The target was the 2'-5' RNA ligase from Branchiibius, or possibly one domain of it.

Target sequence: MQSLDAVLIAADDARVRDLWSRLQDAGLPSRGDHRSSSNRPHLTLTSAPAFSPACITYAESLADRLPMTLPVAGLRFFDTSNITHLLLTGGDWLDNKVQELRERAGDPHRDRPWTPHITLSGRLSPTQVTRARDVLIDVPGEVTLAAITHWDPQTRRVRPI

Starting minibinder: SNMTPEEKFEAGLAELREAVRSGTESADAALNKILIKLVFNGSDVDLAKELVDEIDEALDAEN

Every structure and outcome described here was predicted by computation, and none was measured in an experiment.

## Mutant 1: position 46

With D changed to E at position 46, binding was likely to be far poorer than that of the starting design, the first incumbent. In the binder's third helix, D46 had rested against target F78 and H117 and hydrogen-bonded to H117 and T119. The mutant could not be placed reliably on the target. Glutamate keeps the charge but is one methylene longer, suggesting that this site required a precise reach.

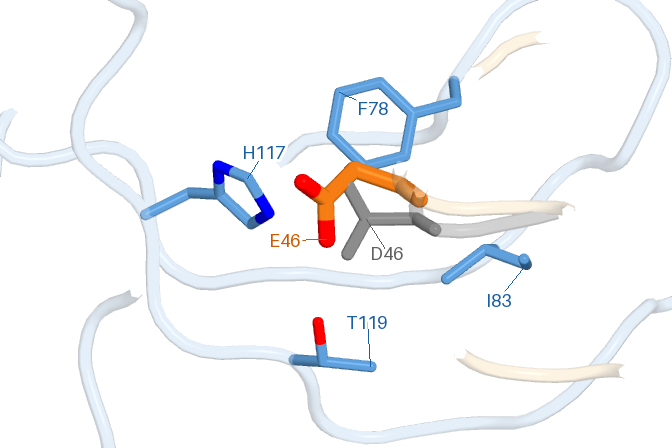
D to E at position 46 near target F78, H117 and T119, with the old side chain gray, the new one orange and target residues blue. Here and below, any dashes link polar atoms that lie close in one sampled model; a bond that most other predictions lack is treated as absent in the text.

## Mutant 2: positions 47 and 53

With L to F at position 47 and D to I at position 53, both in helix 3, predicted affinity stayed about where it was. F47 lay against target R123, as leucine had. I53 still touched target H34 but gave up the salt bridge to R31.

Elsewhere, the backbone of binder S43 gained a hydrogen bond to target H109, while binder E6 and L51 lost hold of target R123, and binder D56 of target R156. These interactions seemed dispensable or compensated for. Neither substitution was kept.

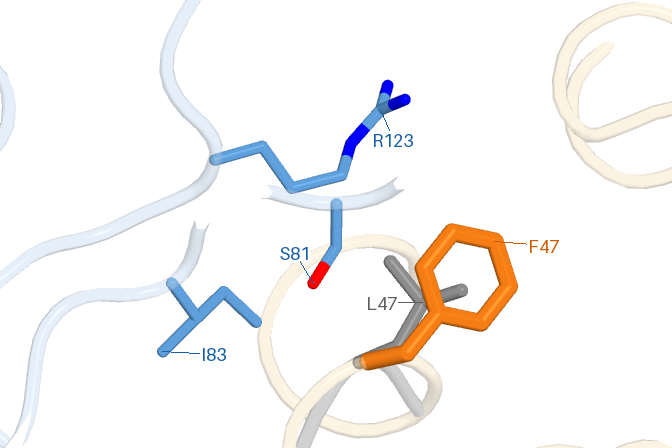
L to F at position 47, with target S81, I83 and R123.

## Mutant 3: positions 32 and 50

The mutant carrying N to Y at position 32 and E to L at position 50 was predicted to underperform the incumbent by a wide margin. N32, in helix 2, had hydrogen-bonded to the backbone of target M1 and touched Q154. E50, in helix 3, had formed a salt bridge with target R31, hydrogen-bonded to H34 and lain against G122. No dependable binding mode emerged. Both substitutions disturbed polar contacts, so either could have been responsible.

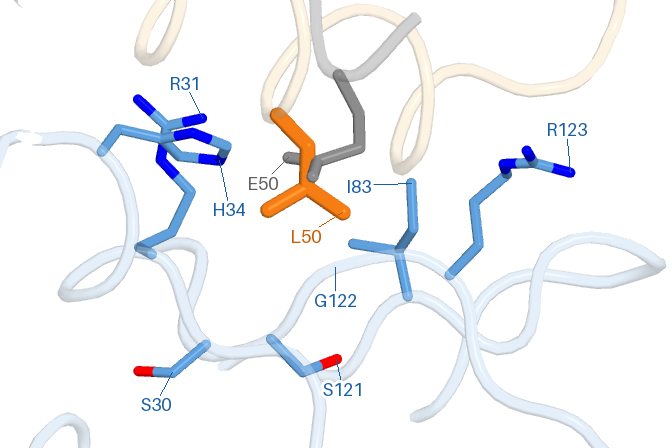
E to L at position 50, laid onto the earlier design's pose, with target R31, H34 and G122.

## Mutant 4: positions 47 and 50

Swapping L to M at position 47 and E to H at position 50 gave a much weaker binder in the model. Its position on the target was too uncertain to read contacts from. Methionine might have preserved the hydrophobic contact with target R123, whereas histidine could not supply a negative charge for target R31. That made position 50 the likelier cause, though the pair was not separated.

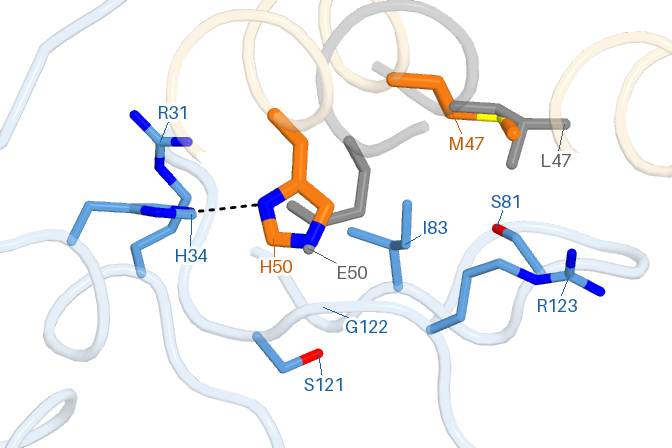
E to H at position 50 and L to M at position 47, with target R31, H34 and R123.

## Mutant 5: position 35

Changing L to V at position 35 sharply lowered predicted affinity. L35 had reached from helix 2 to target M1, and the mutant had no trustworthy placement. Valine is shorter and branches at its beta carbon, so it may have fallen short of the methionine while also suiting the helix less well.

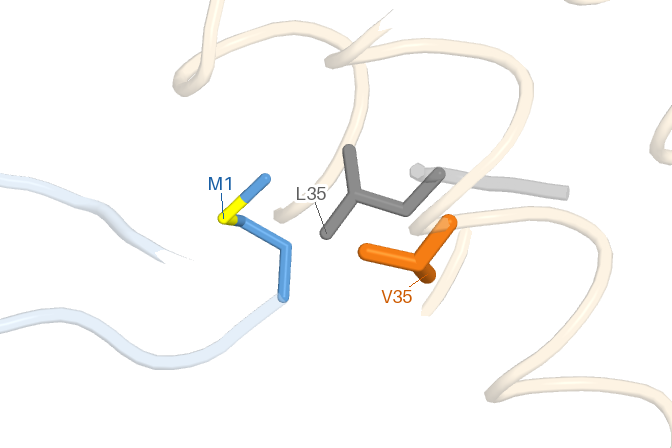
L to V at position 35, with target M1.

## Mutant 6: positions 39 and 57

With V to T at position 39 and E to T at position 57, binding was expected to be much poorer. V39, in helix 2, had nestled against target M1 and P108, its backbone hydrogen-bonding to H109. E57, in helix 3, had hydrogen-bonded to target H34. The model found no convincing complex. A hydroxyl may have been unwelcome in the nonpolar patch around position 39, but shortening residue 57 could also have contributed.

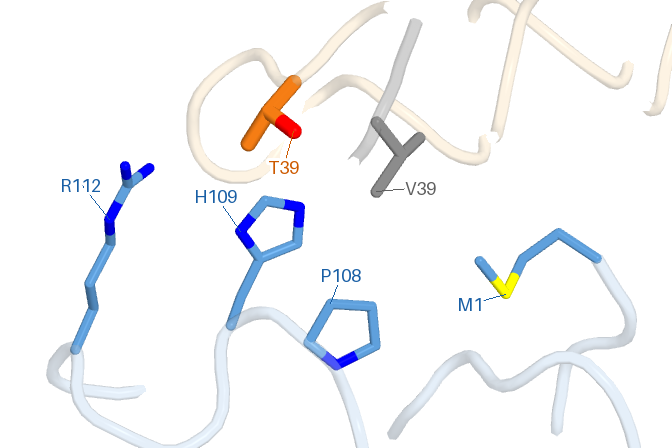
V to T at position 39, with target M1, P108 and H109.

## Mutant 7: position 32

With N to I at position 32, computed affinity fell steeply, and the binder's placement became uncertain. Isoleucine has no amide to continue the hydrogen bond to the backbone of target M1. This single substitution suggested that the small polar side chain mattered in its own right, consistent with the earlier mutant containing tyrosine here.

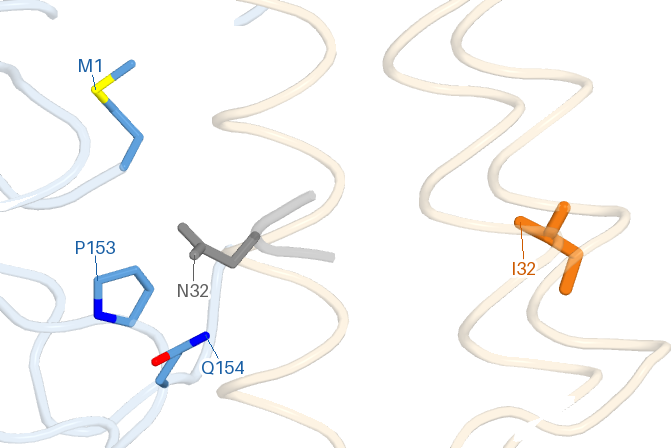
N to I at position 32, laid onto the earlier design's pose, with target M1, P153 and Q154.

## Mutant 8: position 53

The mutant with D to Y at position 53 underperformed the incumbent in the prediction. Aspartate had paired with target R31 and rested on H34, whereas tyrosine yielded no reliable arrangement. Isoleucine had been tolerated here alongside F47, so the lost charge was probably not the whole explanation. The ring may have been too bulky.

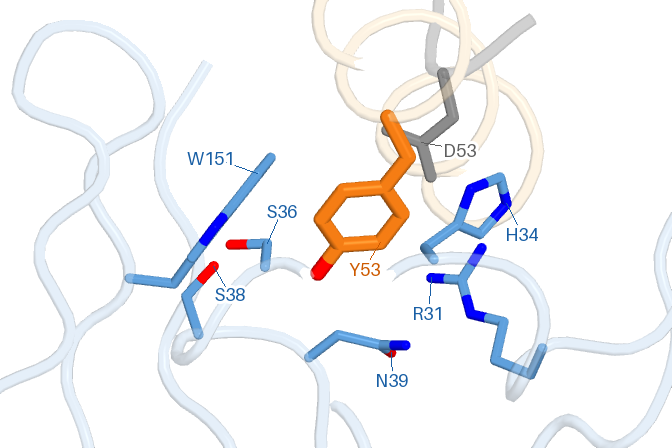
D to Y at position 53, with target R31 and H34.

## Mutant 9: position 49

Swapping K to Q at position 49 left a far weaker predicted binder, with no well-defined place on the target. K49, in helix 3, had only grazed target S3, T44 and S47. Such faint contacts did not explain so large a loss.

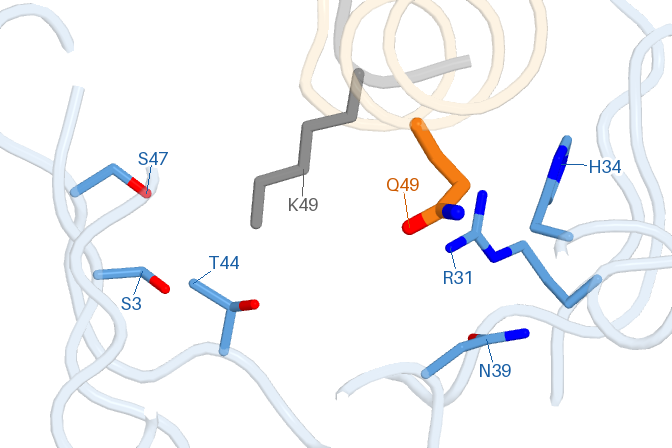
K to Q at position 49, laid onto the earlier design's pose, with target S3, T44 and S47.

## Mutant 10: positions 42 and 50

Changing G to A at position 42 and E to D at position 50 greatly lowered modelled affinity. G42, in the loop between helices 2 and 3, had just brushed target R112. The mutant's binding mode was unresolved. Alanine may have restricted a turn that needed glycine's flexibility, or aspartate may have been too short to serve target R31 and H34 as glutamate had.

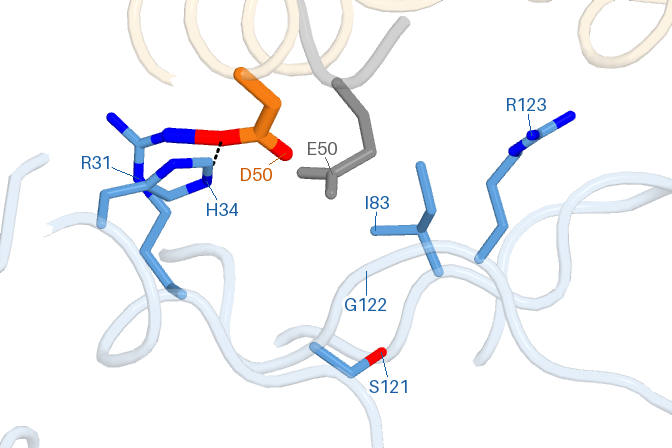
E to D at position 50, with target R31, H34 and G122.

## Mutant 11: position 40

With F to V at position 40, binding was likely to be far poorer. From helix 2, the ring of F40 had covered target M1, P49 and P108. No credible complex was obtained with valine, which was probably too small to span this nonpolar surface.

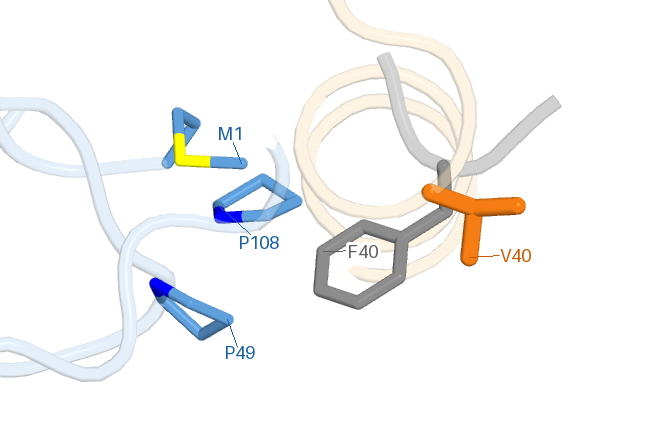
F to V at position 40, laid onto the earlier design's pose, with target M1, P49 and P108.

## Mutant 12: position 43

With S to T at position 43, predicted affinity rose substantially. Both residues made only glancing contact with target H109, so the contacts did not account for the gain. The added methyl group may have steadied the binder's loop. This mutant became the incumbent.

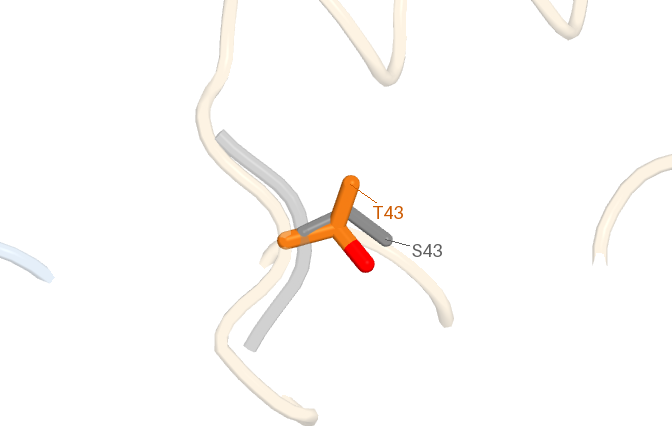
S to T at position 43, with no target residue close enough to be drawn.

## Mutant 13: position 5

The mutant with P to I at position 5 was predicted to outperform the incumbent. In helix 1, proline had only skimmed target T80 and R123. Isoleucine settled against both and also reached S81, probably adding useful buried surface. The substitution was carried forward together with T43.

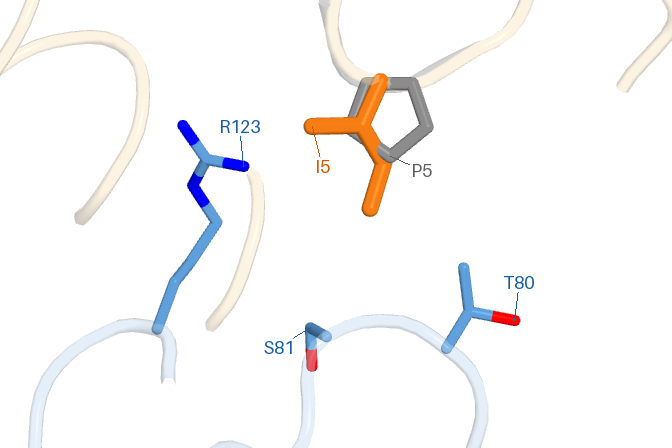
P to I at position 5, with target T80, S81 and R123.

## Mutant 14: position 5

Swapping I to F at position 5 produced a weaker binder in the model. Phenylalanine kept the contact with target R123 but lost T80 and S81. A branched aliphatic side chain apparently fitted this spot better than a flat ring, and I5 stayed.

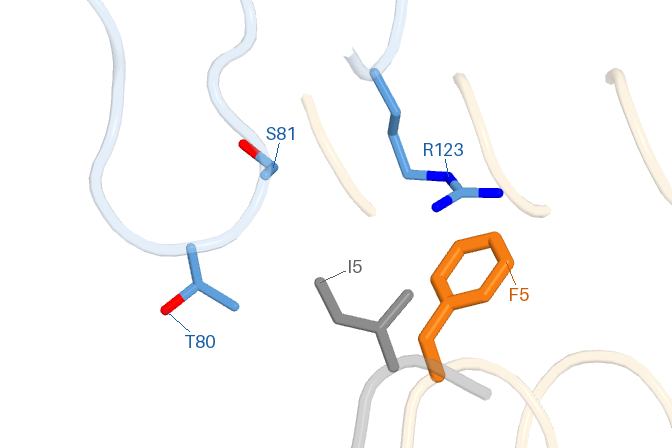
I to F at position 5, with target T80, S81 and R123.

## Mutant 15: position 36

Changing I to Y at position 36 lowered predicted affinity by a large margin. Tyrosine kept isoleucine's contact with target M1 and extended to P49. However, binder F40, one turn along helix 2, lost its contacts with target M1, P49 and P108. The new ring seemed to have displaced a more valuable neighbor, and it was not kept.

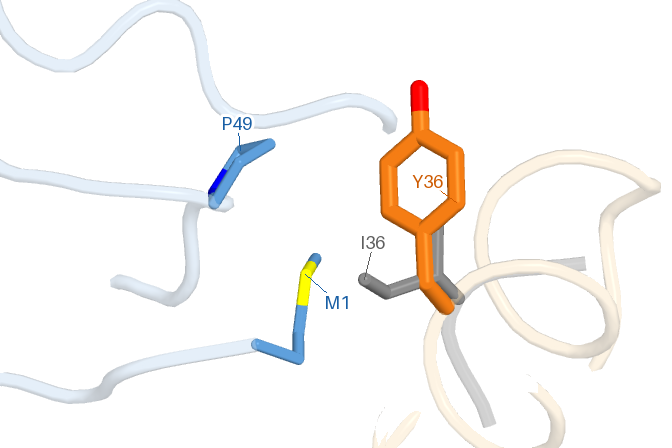
I to Y at position 36, with target M1 and P49.

## Mutant 16: positions 50 and 54

With E to V at position 50 and E to D at position 54, binding was expected to be poorer. In the incumbent, E50 paired with target R31 and lay against I83 and G122, while V50 touched H34 instead. One turn along helix 3, the acid at position 54 switched its salt bridge from target R123 to R31. Binder V39 also lost its snug contact with target H109.

D54 may have partly stood in for E50, at the cost of leaving R123. The incumbent remained.

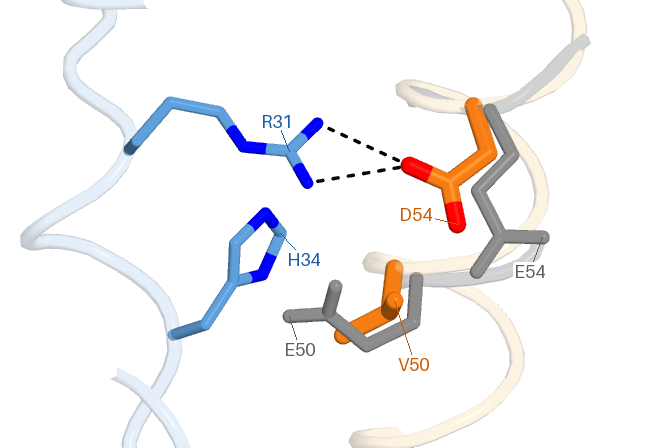
E to V at position 50 and E to D at position 54, with the old binder laid onto the new pose and target R31 and H34 shown.

## Mutant 17: positions 27 and 35

With A to R at position 27 and L to M at position 35, both in helix 2, predicted affinity rose. Neither residue at position 27 made lasting contact with the target, and M35 lay against target M1 as leucine had. Flexible methionine may have fitted more closely, or arginine may have acted through the binder's fold or charge. The contacts did not settle which mattered, and both were kept.

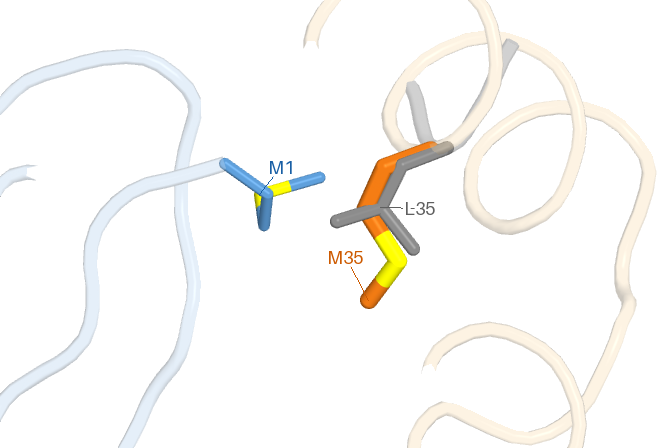
L to M at position 35, with target M1.

## The resulting design

Mutant 17 was the best overall, with a confidently modelled interface and far better predicted binding than the start. It carried P to I at position 5, A to R at position 27, L to M at position 35 and S to T at position 43.

Final sequence: SNMTIEEKFEAGLAELREAVRSGTESRDAALNKIMIKLVFNGTDVDLAKELVDEIDEALDAEN

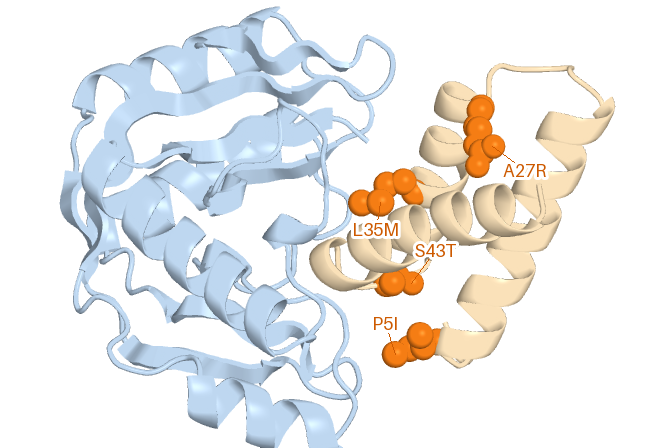
The whole final complex, with the target pale blue, the binder pale orange and the side chains that differ from the start as orange spheres.

## What this target wants

The predictions favored a hydrophobic face on helix 2 against target M1, P49 and P108. This meant a long side chain at binder position 35, isoleucine at 36, valine at 39 and an aromatic ring at 40. Shrinking 35 or 40, or crowding in a ring at 36, was costly. Beside this face, asparagine at 32 supplied a hydrogen bond to the target's backbone.

On helix 3, the predictions favored acids of the right length: aspartate at binder position 46 for target H117 and T119, and glutamates at 50 and 54 for target R31 and R123. Every mutant altering position 50 fared worse, although each carried a second substitution. Positions 47 and 53 looked more forgiving, but tyrosine at 53 was disfavored. Binder K49, which hydrogen-bonded to target H42 in the final model, was best retained despite lying near the like charge of target R31.

Around this core, the predictions favored isoleucine over proline or phenylalanine at binder position 5, facing target T80, S81 and R123. In the binder's loop they favored threonine at 43 and, more tentatively, glycine at 42, whose backbone hydrogen-bonded to target R112 in the final model.